# Side chain by side chain: a minibinder for RecO

The target is the DNA repair protein RecO from Chloroflexota.

Target sequence: MLTKQQFLTPWDQGSKLMKAYKKRKRFIQTEAIALKVYDFGDADRIFVFLTPDQGLIKIVAKGIRKPKSKMGGHVDVLSKVNAYISLNDNLSNLSQVEIIENYKAIKDDLSLISIGFYLLELAEKFSVENDPNNDIYYHLAFTLDQLQKNINNDLLMRWFELNLLSLSGFLPDLYSCQISGNTLLEGDHLFSSVNGGLVEKKFSTNTDNYVHVDKNSIKAMRFLINNGWDDIRTMKFQNKNLKKIKEVTKKYIQTITQSPLNSEKFLSSVN

Starting binder sequence: SDREELIKKIAEAMGISEDTAEEFLNVEIVYAVKHSEEKWREGLRKFVVAYDVENPKEFIEFFMKVLKAS

The two are predicted to dock like this:
Amino acid sequence: MLTKQQFLTPWDQGSKLMKAYKKRKRFIQTEAIALKVYDFGDADRIFVFLTPDQGLIKIVAKGIRKPKSKMGGHVDVLSKVNAYISLNDNLSNLSQVEIIENYKAIKDDLSLISIGFYLLELAEKFSVENDPNNDIYYHLAFTLDQLQKNINNDLLMRWFELNLLSLSGFLPDLYSCQISGNTLLEGDHLFSSVNGGLVEKKFSTNTDNYVHVDKNSIKAMRFLINNGWDDIRTMKFQNKNLKKIKEVTKKYIQTITQSPLNSEKFLSSVN
Amino acid sequence: SDREELIKKIAEAMGISEDTAEEFLNVEIVYAVKHSEEKWREGLRKFVVAYDVENPKEFIEFFMKVLKAS
Repeated sequence: MLTKQQFLTPWDQGSKLMKAYKKRKRFIQTEAIALKVYDFGDADRIFVFLTPDQGLIKIVAKGIRKPKSKMGGHVDVLSKVNAYISLNDNLSNLSQVEIIENYKAIKDDLSLISIGFYLLELAEKFSVENDPNNDIYYHLAFTLDQLQKNINNDLLMRWFELNLLSLSGFLPDLYSCQISGNTLLEGDHLFSSVNGGLVEKKFSTNTDNYVHVDKNSIKAMRFLINNGWDDIRTMKFQNKNLKKIKEVTKKYIQTITQSPLNSEKFLSSVN
Repeated sequence: SDREELIKKIAEAMGISEDTAEEFLNVEIVYAVKHSEEKWREGLRKFVVAYDVENPKEFIEFFMKVLKAS
């Protein structure tokens, strides 16, 4: 990461420091999780890395597929690495890579690896290139470590989803009606993905696709948002409540990441 | 093709994009070379329970069909 500290040196010395500093800023070292890997040309690969301080980075690993490449031929999707990156204006280059964790326990189990790919996709959806949110990186890394333990995986996914939404600035409001502003009474309510929270039925409109949420599922969602994984990992939740939470988070995530009015129009204009 | 249809079924079951489902399937095809059919069927039975797959026996047989054709 580049430092923004003030220059305390004379004018000439400050100018020389800035030039040398800019030259050194073309190389970084960072932890990263490989979210996607593509073969590129005859000998290269492109990685999509999630990083704590640079967000999503697309980088090319030149020559990595050559038989004599010294650049870890074992780095693939779902790997945590130390990456040495040469930054360029167009496409950055991977100079060196060292595996920190390959997640073998996940990769050797069909059920676990399917969850791993789900978590990678969610983290990618809430990450922006060159807009870092290191909490998302650490949330993903922690959750992958917990997934290797193979304990209460459906709960782990619901906990990850709700806390990812919170870390991304999309924490659902489960305490106030999104239409009236009133504090919610205990009971069943409607979840509005468009408004990002619960709505009392009497204030509902015909123009929204609400999800009905029973009081116990609301309590479960509040609990998952307010507690760390270590506190809840062995708790038993009813399957019906976990399925309801999944219905809510799926629809809410889809609304946030796949809005047809905003994101599709923007993507179409650049493609 | 049967492969494209399986990718769509995986994506729907897991709630993920078809691109991610294809990558998952590619990894599992490579893994299948190293394990017995019985071990694969055990993993698929866990998968269909975990994702509440509709018609789980038909899904498992279709998945195995694609793996064997690969």

Every structure and effect described here is predicted, and none comes from a measurement.

## The binder's loops and the target's Ser114 helix

The first mutant carries Asp52Arg, at a binder loop position with no steady target contact. Might it be expected to bind more poorly?

Result: Yes, far poorer binding is expected, and the start remains the running best. No reliable binding arrangement emerges. Reversing the charge near target lysines could be unfavorable, but the starting contacts do not explain the loss.

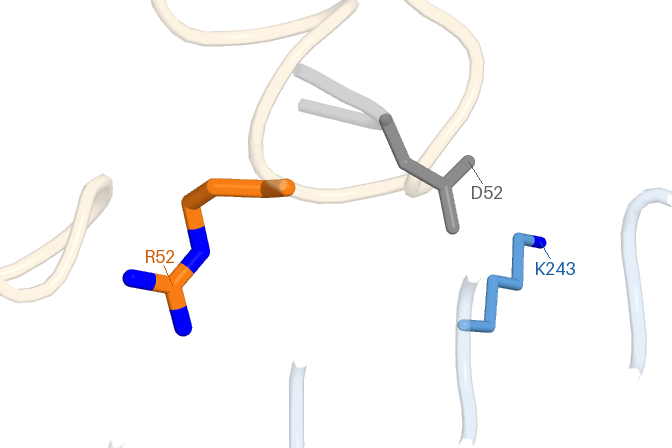
Asp52Arg overlaid on the earlier pose near target Lys243, with the old side chain gray, the new one orange and target residues blue. The close-ups each come from a single predicted structure, whose polar contacts are dashed; only those that persist from model to model count as bonds in the text.

Met14, in the binder's first helix, rests against target Ser114. How does Met14Thr stack up against the running best on predicted binding?

Result: Far behind it, with no dependable placement on RecO. Short, branched threonine probably cannot fill the space that flexible methionine does.

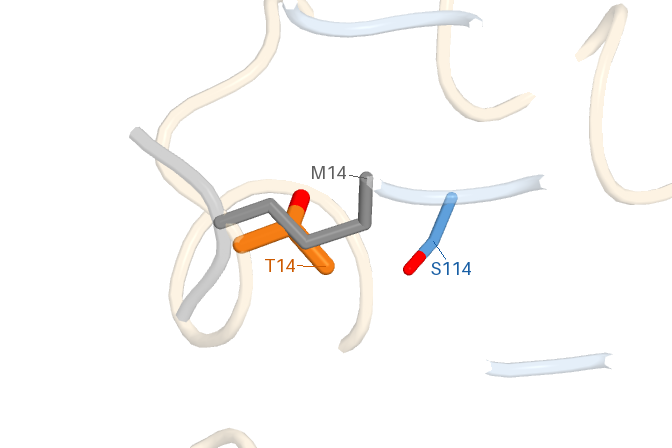
Met14Thr beside target Ser114.

Asp52Phe puts an aromatic ring in place of the loop aspartate that lacks a steady partner. In the computational model, does it tighten or loosen the complex?

Result: It loosens the modelled complex greatly, leaving the binder's position uncertain. Since arginine and phenylalanine both fare badly, aspartate's small size or negative charge may matter here.

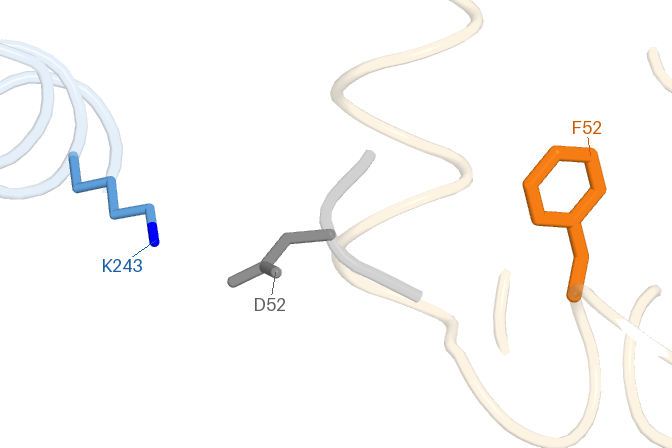
Asp52Phe overlaid on the earlier pose near target Lys243.

The next mutant pairs Thr20Met with Gly43Phe. Thr20, in the binder's second helix, touches target Phe117 and hydrogen-bonds to Glu121, while Gly43, in its third, grazes target Leu110. Might this pair be expected to weaken binding?

Result: Yes, much weaker binding is expected, and no convincing complex forms. Losing threonine's hydroxyl or crowding the glycine site could be responsible; the changes cannot be judged separately.

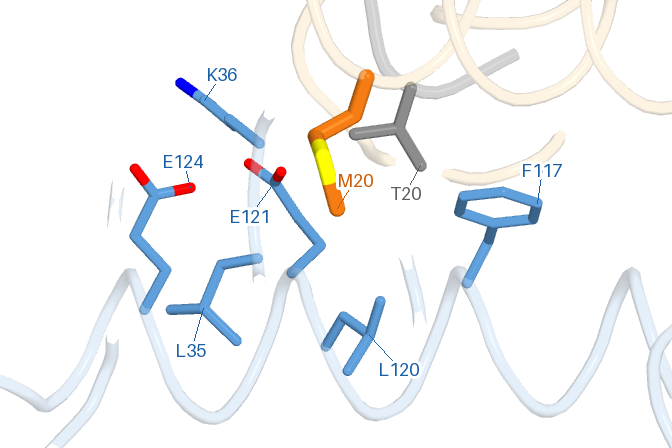
Thr20Met among target residues including Phe117 and Glu121.

Binder loop residue Ile16 lies against target Tyr118 and Glu121. How does Ile16Tyr compare with the running best on predicted binding?

Result: Far behind it. The binder finds no clear seat, perhaps because a long, polar-tipped ring fits poorly where a compact hydrophobic group sits.

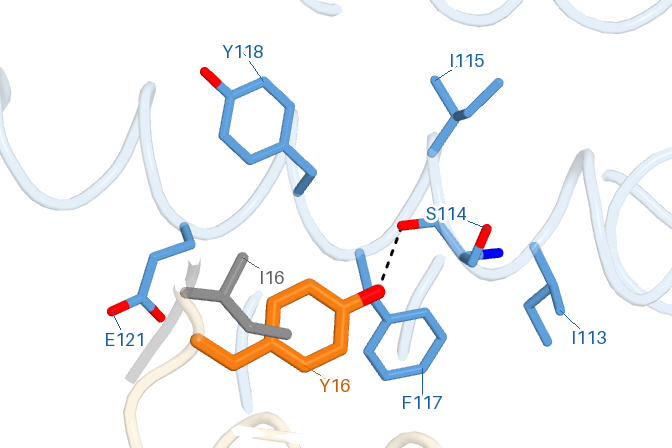
Ile16Tyr with target residues including Tyr118 and Glu121.

## The core around target Leu110 and Ser114

Phe47, in the binder's third helix, contacts target Leu110 and Ser114. Does Phe47Gln tighten or loosen the computed complex?

Result: It loosens the computed complex sharply, and no trustworthy arrangement remains. Polar glutamine is probably a poor substitute for a broad hydrophobic face against leucine.

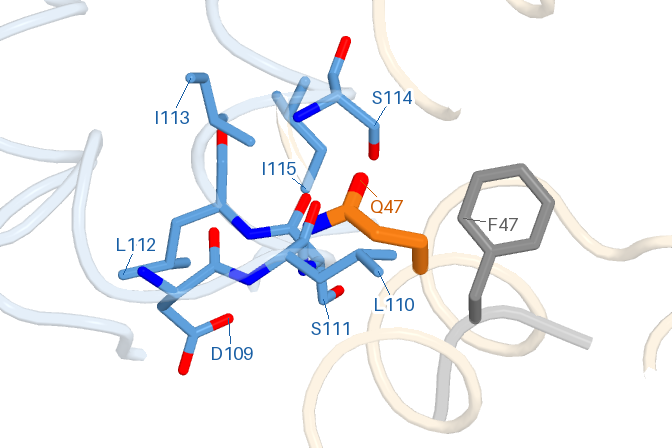
Phe47Gln overlaid on the earlier pose near target Leu110, Ser114 and their neighbors.

From the binder's second helix, Phe24 reaches target Leu110, Ile113, Ser114 and Phe117. Might Phe24Trp be expected to bind more poorly?

Result: Yes, far poorer binding is predicted, with no well-defined docking. Tryptophan is still aromatic, but its larger ring system may not fit this closely surrounded site.

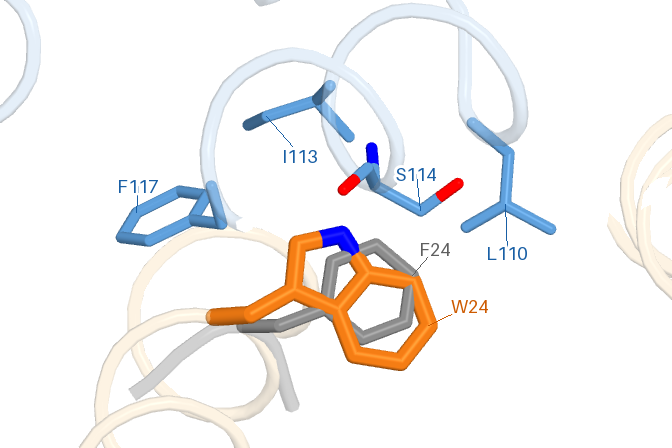
Phe24Trp among target Leu110, Ile113, Ser114 and Phe117.

Met14Tyr and Tyr51Gln together replace binder residues that touch target Ser114, to which Tyr51, in the third helix, also hydrogen-bonds. Where does this mutant stand against the running best on predicted binding?

Result: Far behind it, without a reliable bound structure. Extra bulk at position 14, loss of the ring at 51, or both could disturb the fit.

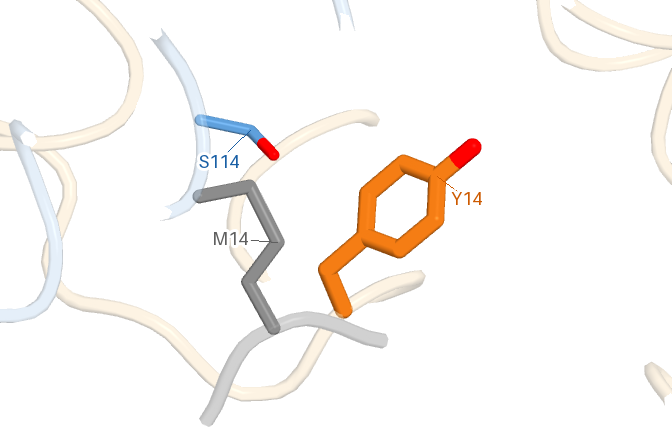
Met14Tyr overlaid on the earlier pose beside target Ser114.

Trp40, in the binder's third helix, only brushes target Leu110. In the model, does Trp40Val tighten or loosen the complex?

Result: Neither; modelled binding is about the same, and the change is not kept. Valine brushes Leu110 too, suggesting that the large ring adds little to the interface.

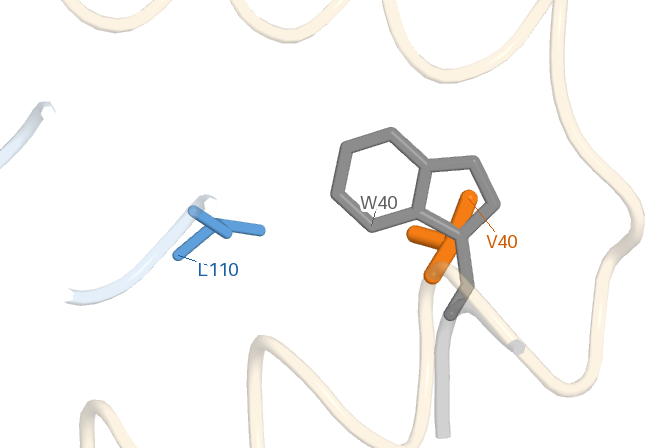
Trp40Val near target Leu110.

## The binder's second helix and target Phe117

Glu23, in the binder's second helix, leans on target Val77 and Phe117. Might Glu23Asn be expected to bind more poorly?

Result: No; it is predicted to bind better and becomes the running best. Asn23 keeps the Phe117 contact and hydrogen-bonds to the backbone of Val37, in a target strand. Binder Asp19 also gains contact with target Lys36 and Tyr38, hydrogen-bonding to the latter. A short, neutral amide can both donate and accept hydrogen bonds, which probably suits this strand better than glutamate's charge.

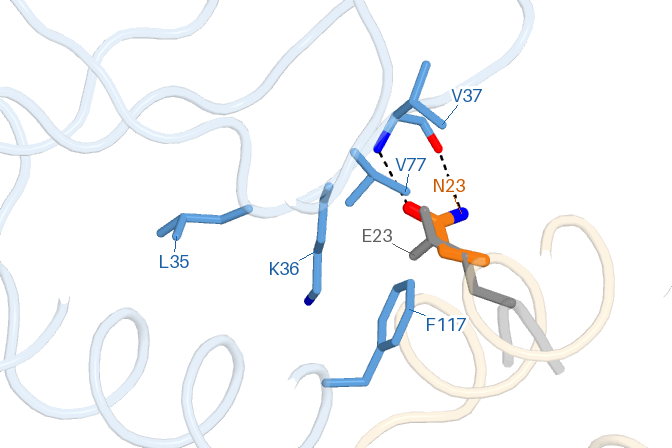
Glu23Asn with target residues including Val37, Val77 and Phe117.

With Asn23 in place, binder Phe24 touches target Ile113, Ser114 and Phe117. How does Phe24Val stack up on predicted binding?

Result: Far behind the running best. Val24 reaches only Phe117, and binder Asp19 loses its contact with target Lys36. With both a larger and a smaller replacement faring badly, the site appears closely matched to phenylalanine.

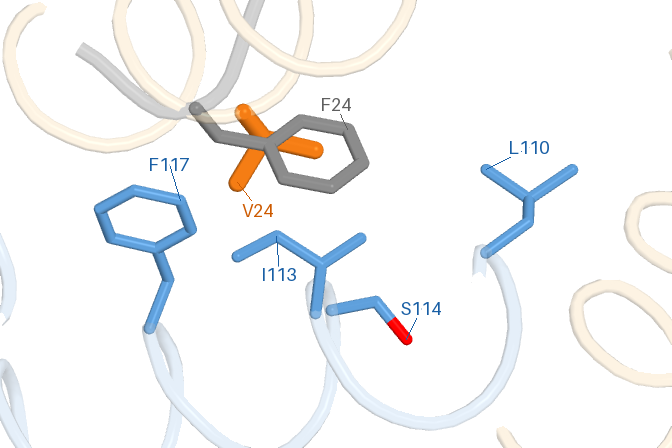
Phe24Val among target Leu110, Ile113, Ser114 and Phe117.

## Along the binder's third helix

Phe47Gly removes the ring lying against target Leu110 and Ser114, and its companion Ala50Ser alters a residue that just skims target Lys246. Does the pair tighten or loosen the modelled complex?

Result: It loosens the modelled complex severely, leaving no credible placement. Losing the ring is a plausible cause, given Phe47Gln, and glycine can destabilize helices, but the serine may contribute too.

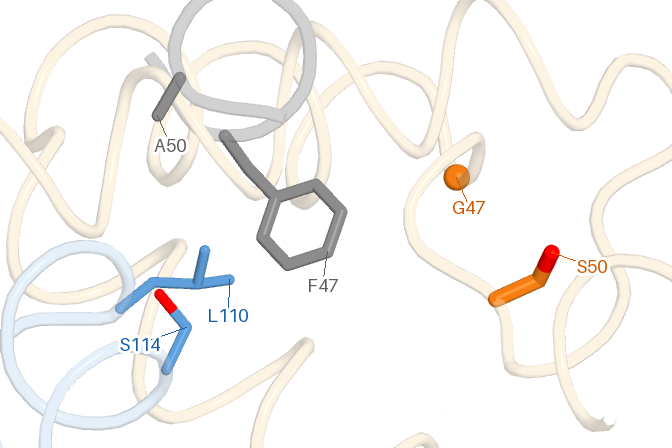
Phe47Gly and Ala50Ser overlaid on the earlier pose with target Leu110 and Ser114.

Binder Leu44 and Phe47 both meet target Leu110, and Phe47 also meets Ser114. Might Leu44Ala with Phe47Asp be expected to weaken binding?

Result: Yes, much weaker binding is expected, and the bound geometry is unresolved. Together the changes remove hydrophobic surface and put a charge beside the target leucine, a likely mismatch.

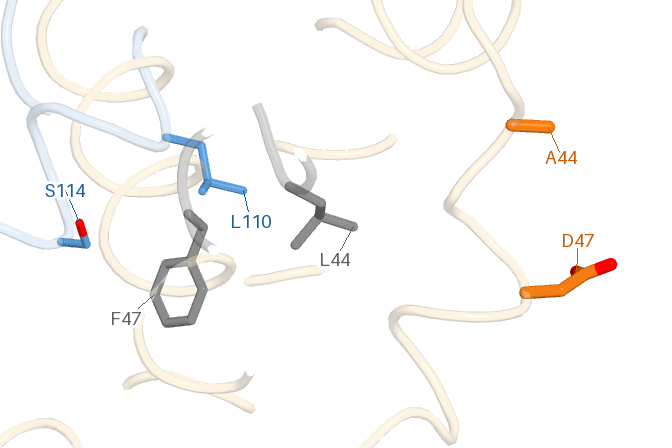
Leu44Ala and Phe47Asp overlaid on the earlier pose with target Leu110 and Ser114.

Ala50Ile enlarges the binder alanine that makes only glancing contact with target Lys246. How does it compare with the running best on predicted binding?

Result: Far ahead of it, so Ile50 is carried forward with Asn23. The isoleucine reaches target Ser111, Ile115 and Met157, and its backbone hydrogen-bonds to Lys246. Elsewhere in the binder, Met14 gains contact with target Tyr118, Lys46 meets target Ser111, and Tyr51 hydrogen-bonds to the backbone of target Ser114. Isoleucine probably fills a hydrophobic patch beyond alanine's reach.

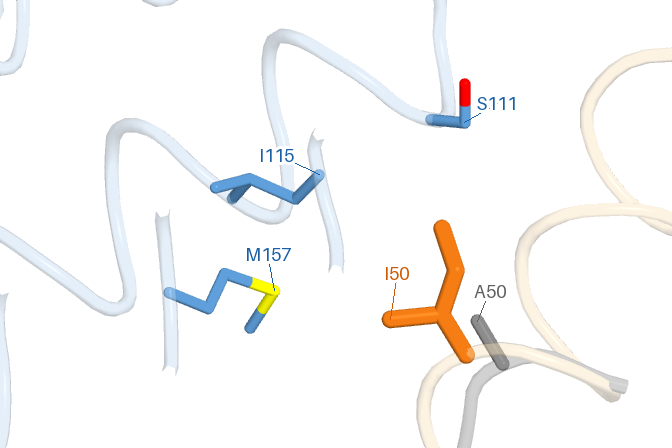
Ala50Ile with target Ser111, Ile115 and Met157.

## The flanks near target Leu110 and Glu121

Glu28, in the binder's second helix, sits against target Leu110, while Val49, in its third, hardly reaches target Lys246. Do Glu28Val and Val49Lys together tighten or loosen the computed complex?

Result: They tighten the computed complex, and both join the running best. Val28 contacts target Leu110 and Ile113, while Lys49 stays marginal. Binder Asn23 picks up target Val77, and binder Tyr31 picks up target Asp109 and Leu110, although Tyr31 and its neighbor Val27 lose target Lys107. Replacing a charge beside hydrophobic residues may explain the gain, but neither change is tested alone.

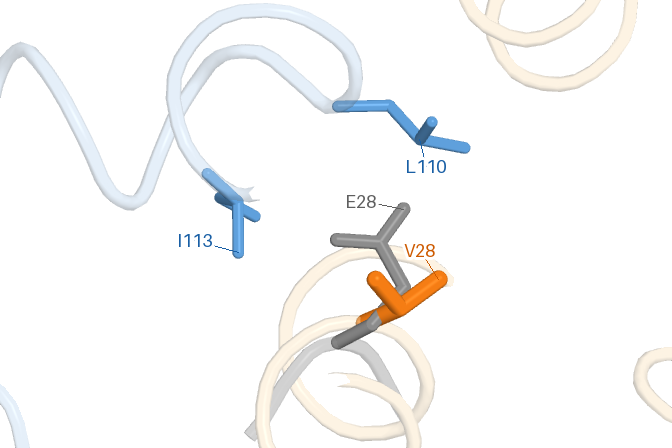
Glu28Val beside target Leu110 and Ile113.

Ile16Arg puts a positive charge at the binder loop position that touches target Tyr118 and Glu121. Might this mutant be expected to bind more poorly?

Result: Yes, poorer binding is expected, so Ile16 stays. Arg16 still touches target Glu121 and forms a salt bridge with Glu124, but it leaves Tyr118 and approaches the positive Lys36. Binder Met14 trades target Ser114 and Tyr118 for Phe117, and binder Gly15 loses its backbone hydrogen bond to target Lys125. New hydrogen bonds, from binder His35 to target Asp108 and binder Lys49 to target Lys246, apparently do not compensate. As with tyrosine, losing a compact hydrophobic fit seems costly, and here repulsion may add to it.

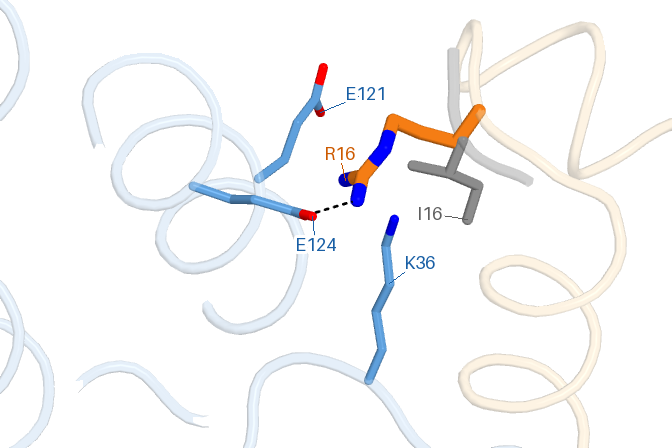
Ile16Arg near target Lys36, Glu121 and Glu124, with the old binder overlaid on the new pose.

## The whole interface

The best design of the series carries Glu23Asn, Glu28Val, Val49Lys and Ala50Ile. It is predicted to bind far better than the start, with a confidently modelled interface.

Final binder sequence: SDREELIKKIAEAMGISEDTAENFLNVVIVYAVKHSEEKWREGLRKFVKIYDVENPKEFIEFFMKVLKAS

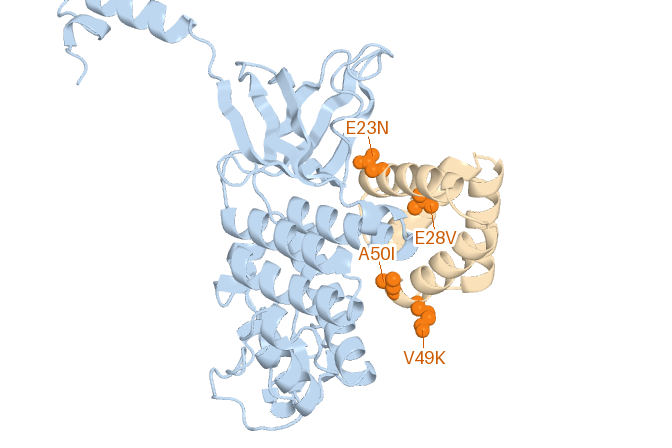
The final complex, with the target pale blue, the binder pale orange and side chains that differ from the start as orange spheres.

The predictions favor a binder that covers the target helix from Leu110 to Glu121 with closely fitted, mostly hydrophobic side chains. On the binder, that means phenylalanine at 24 and 47, methionine at 14, and isoleucine at 16 and at 50, where it reaches target Ile115 and Met157. Binder Val28, Leu44 and Tyr51 extend this surface, though their changes are tested only in pairs.

Around that core, the predictions favor short polar residues on the binder: Asn23 for the backbone of target Val37, Asp19 for target Tyr38, and Ser17 and Thr20 for target Glu121. They also favor keeping Asp52, which forms a salt bridge with target Lys246 in the final model.

The binder changes they advise against are enlarging or shrinking Phe24, trading Phe47 for a polar or tiny residue, shortening Met14 to threonine, and placing an aromatic ring or a positive charge at 16 or 52.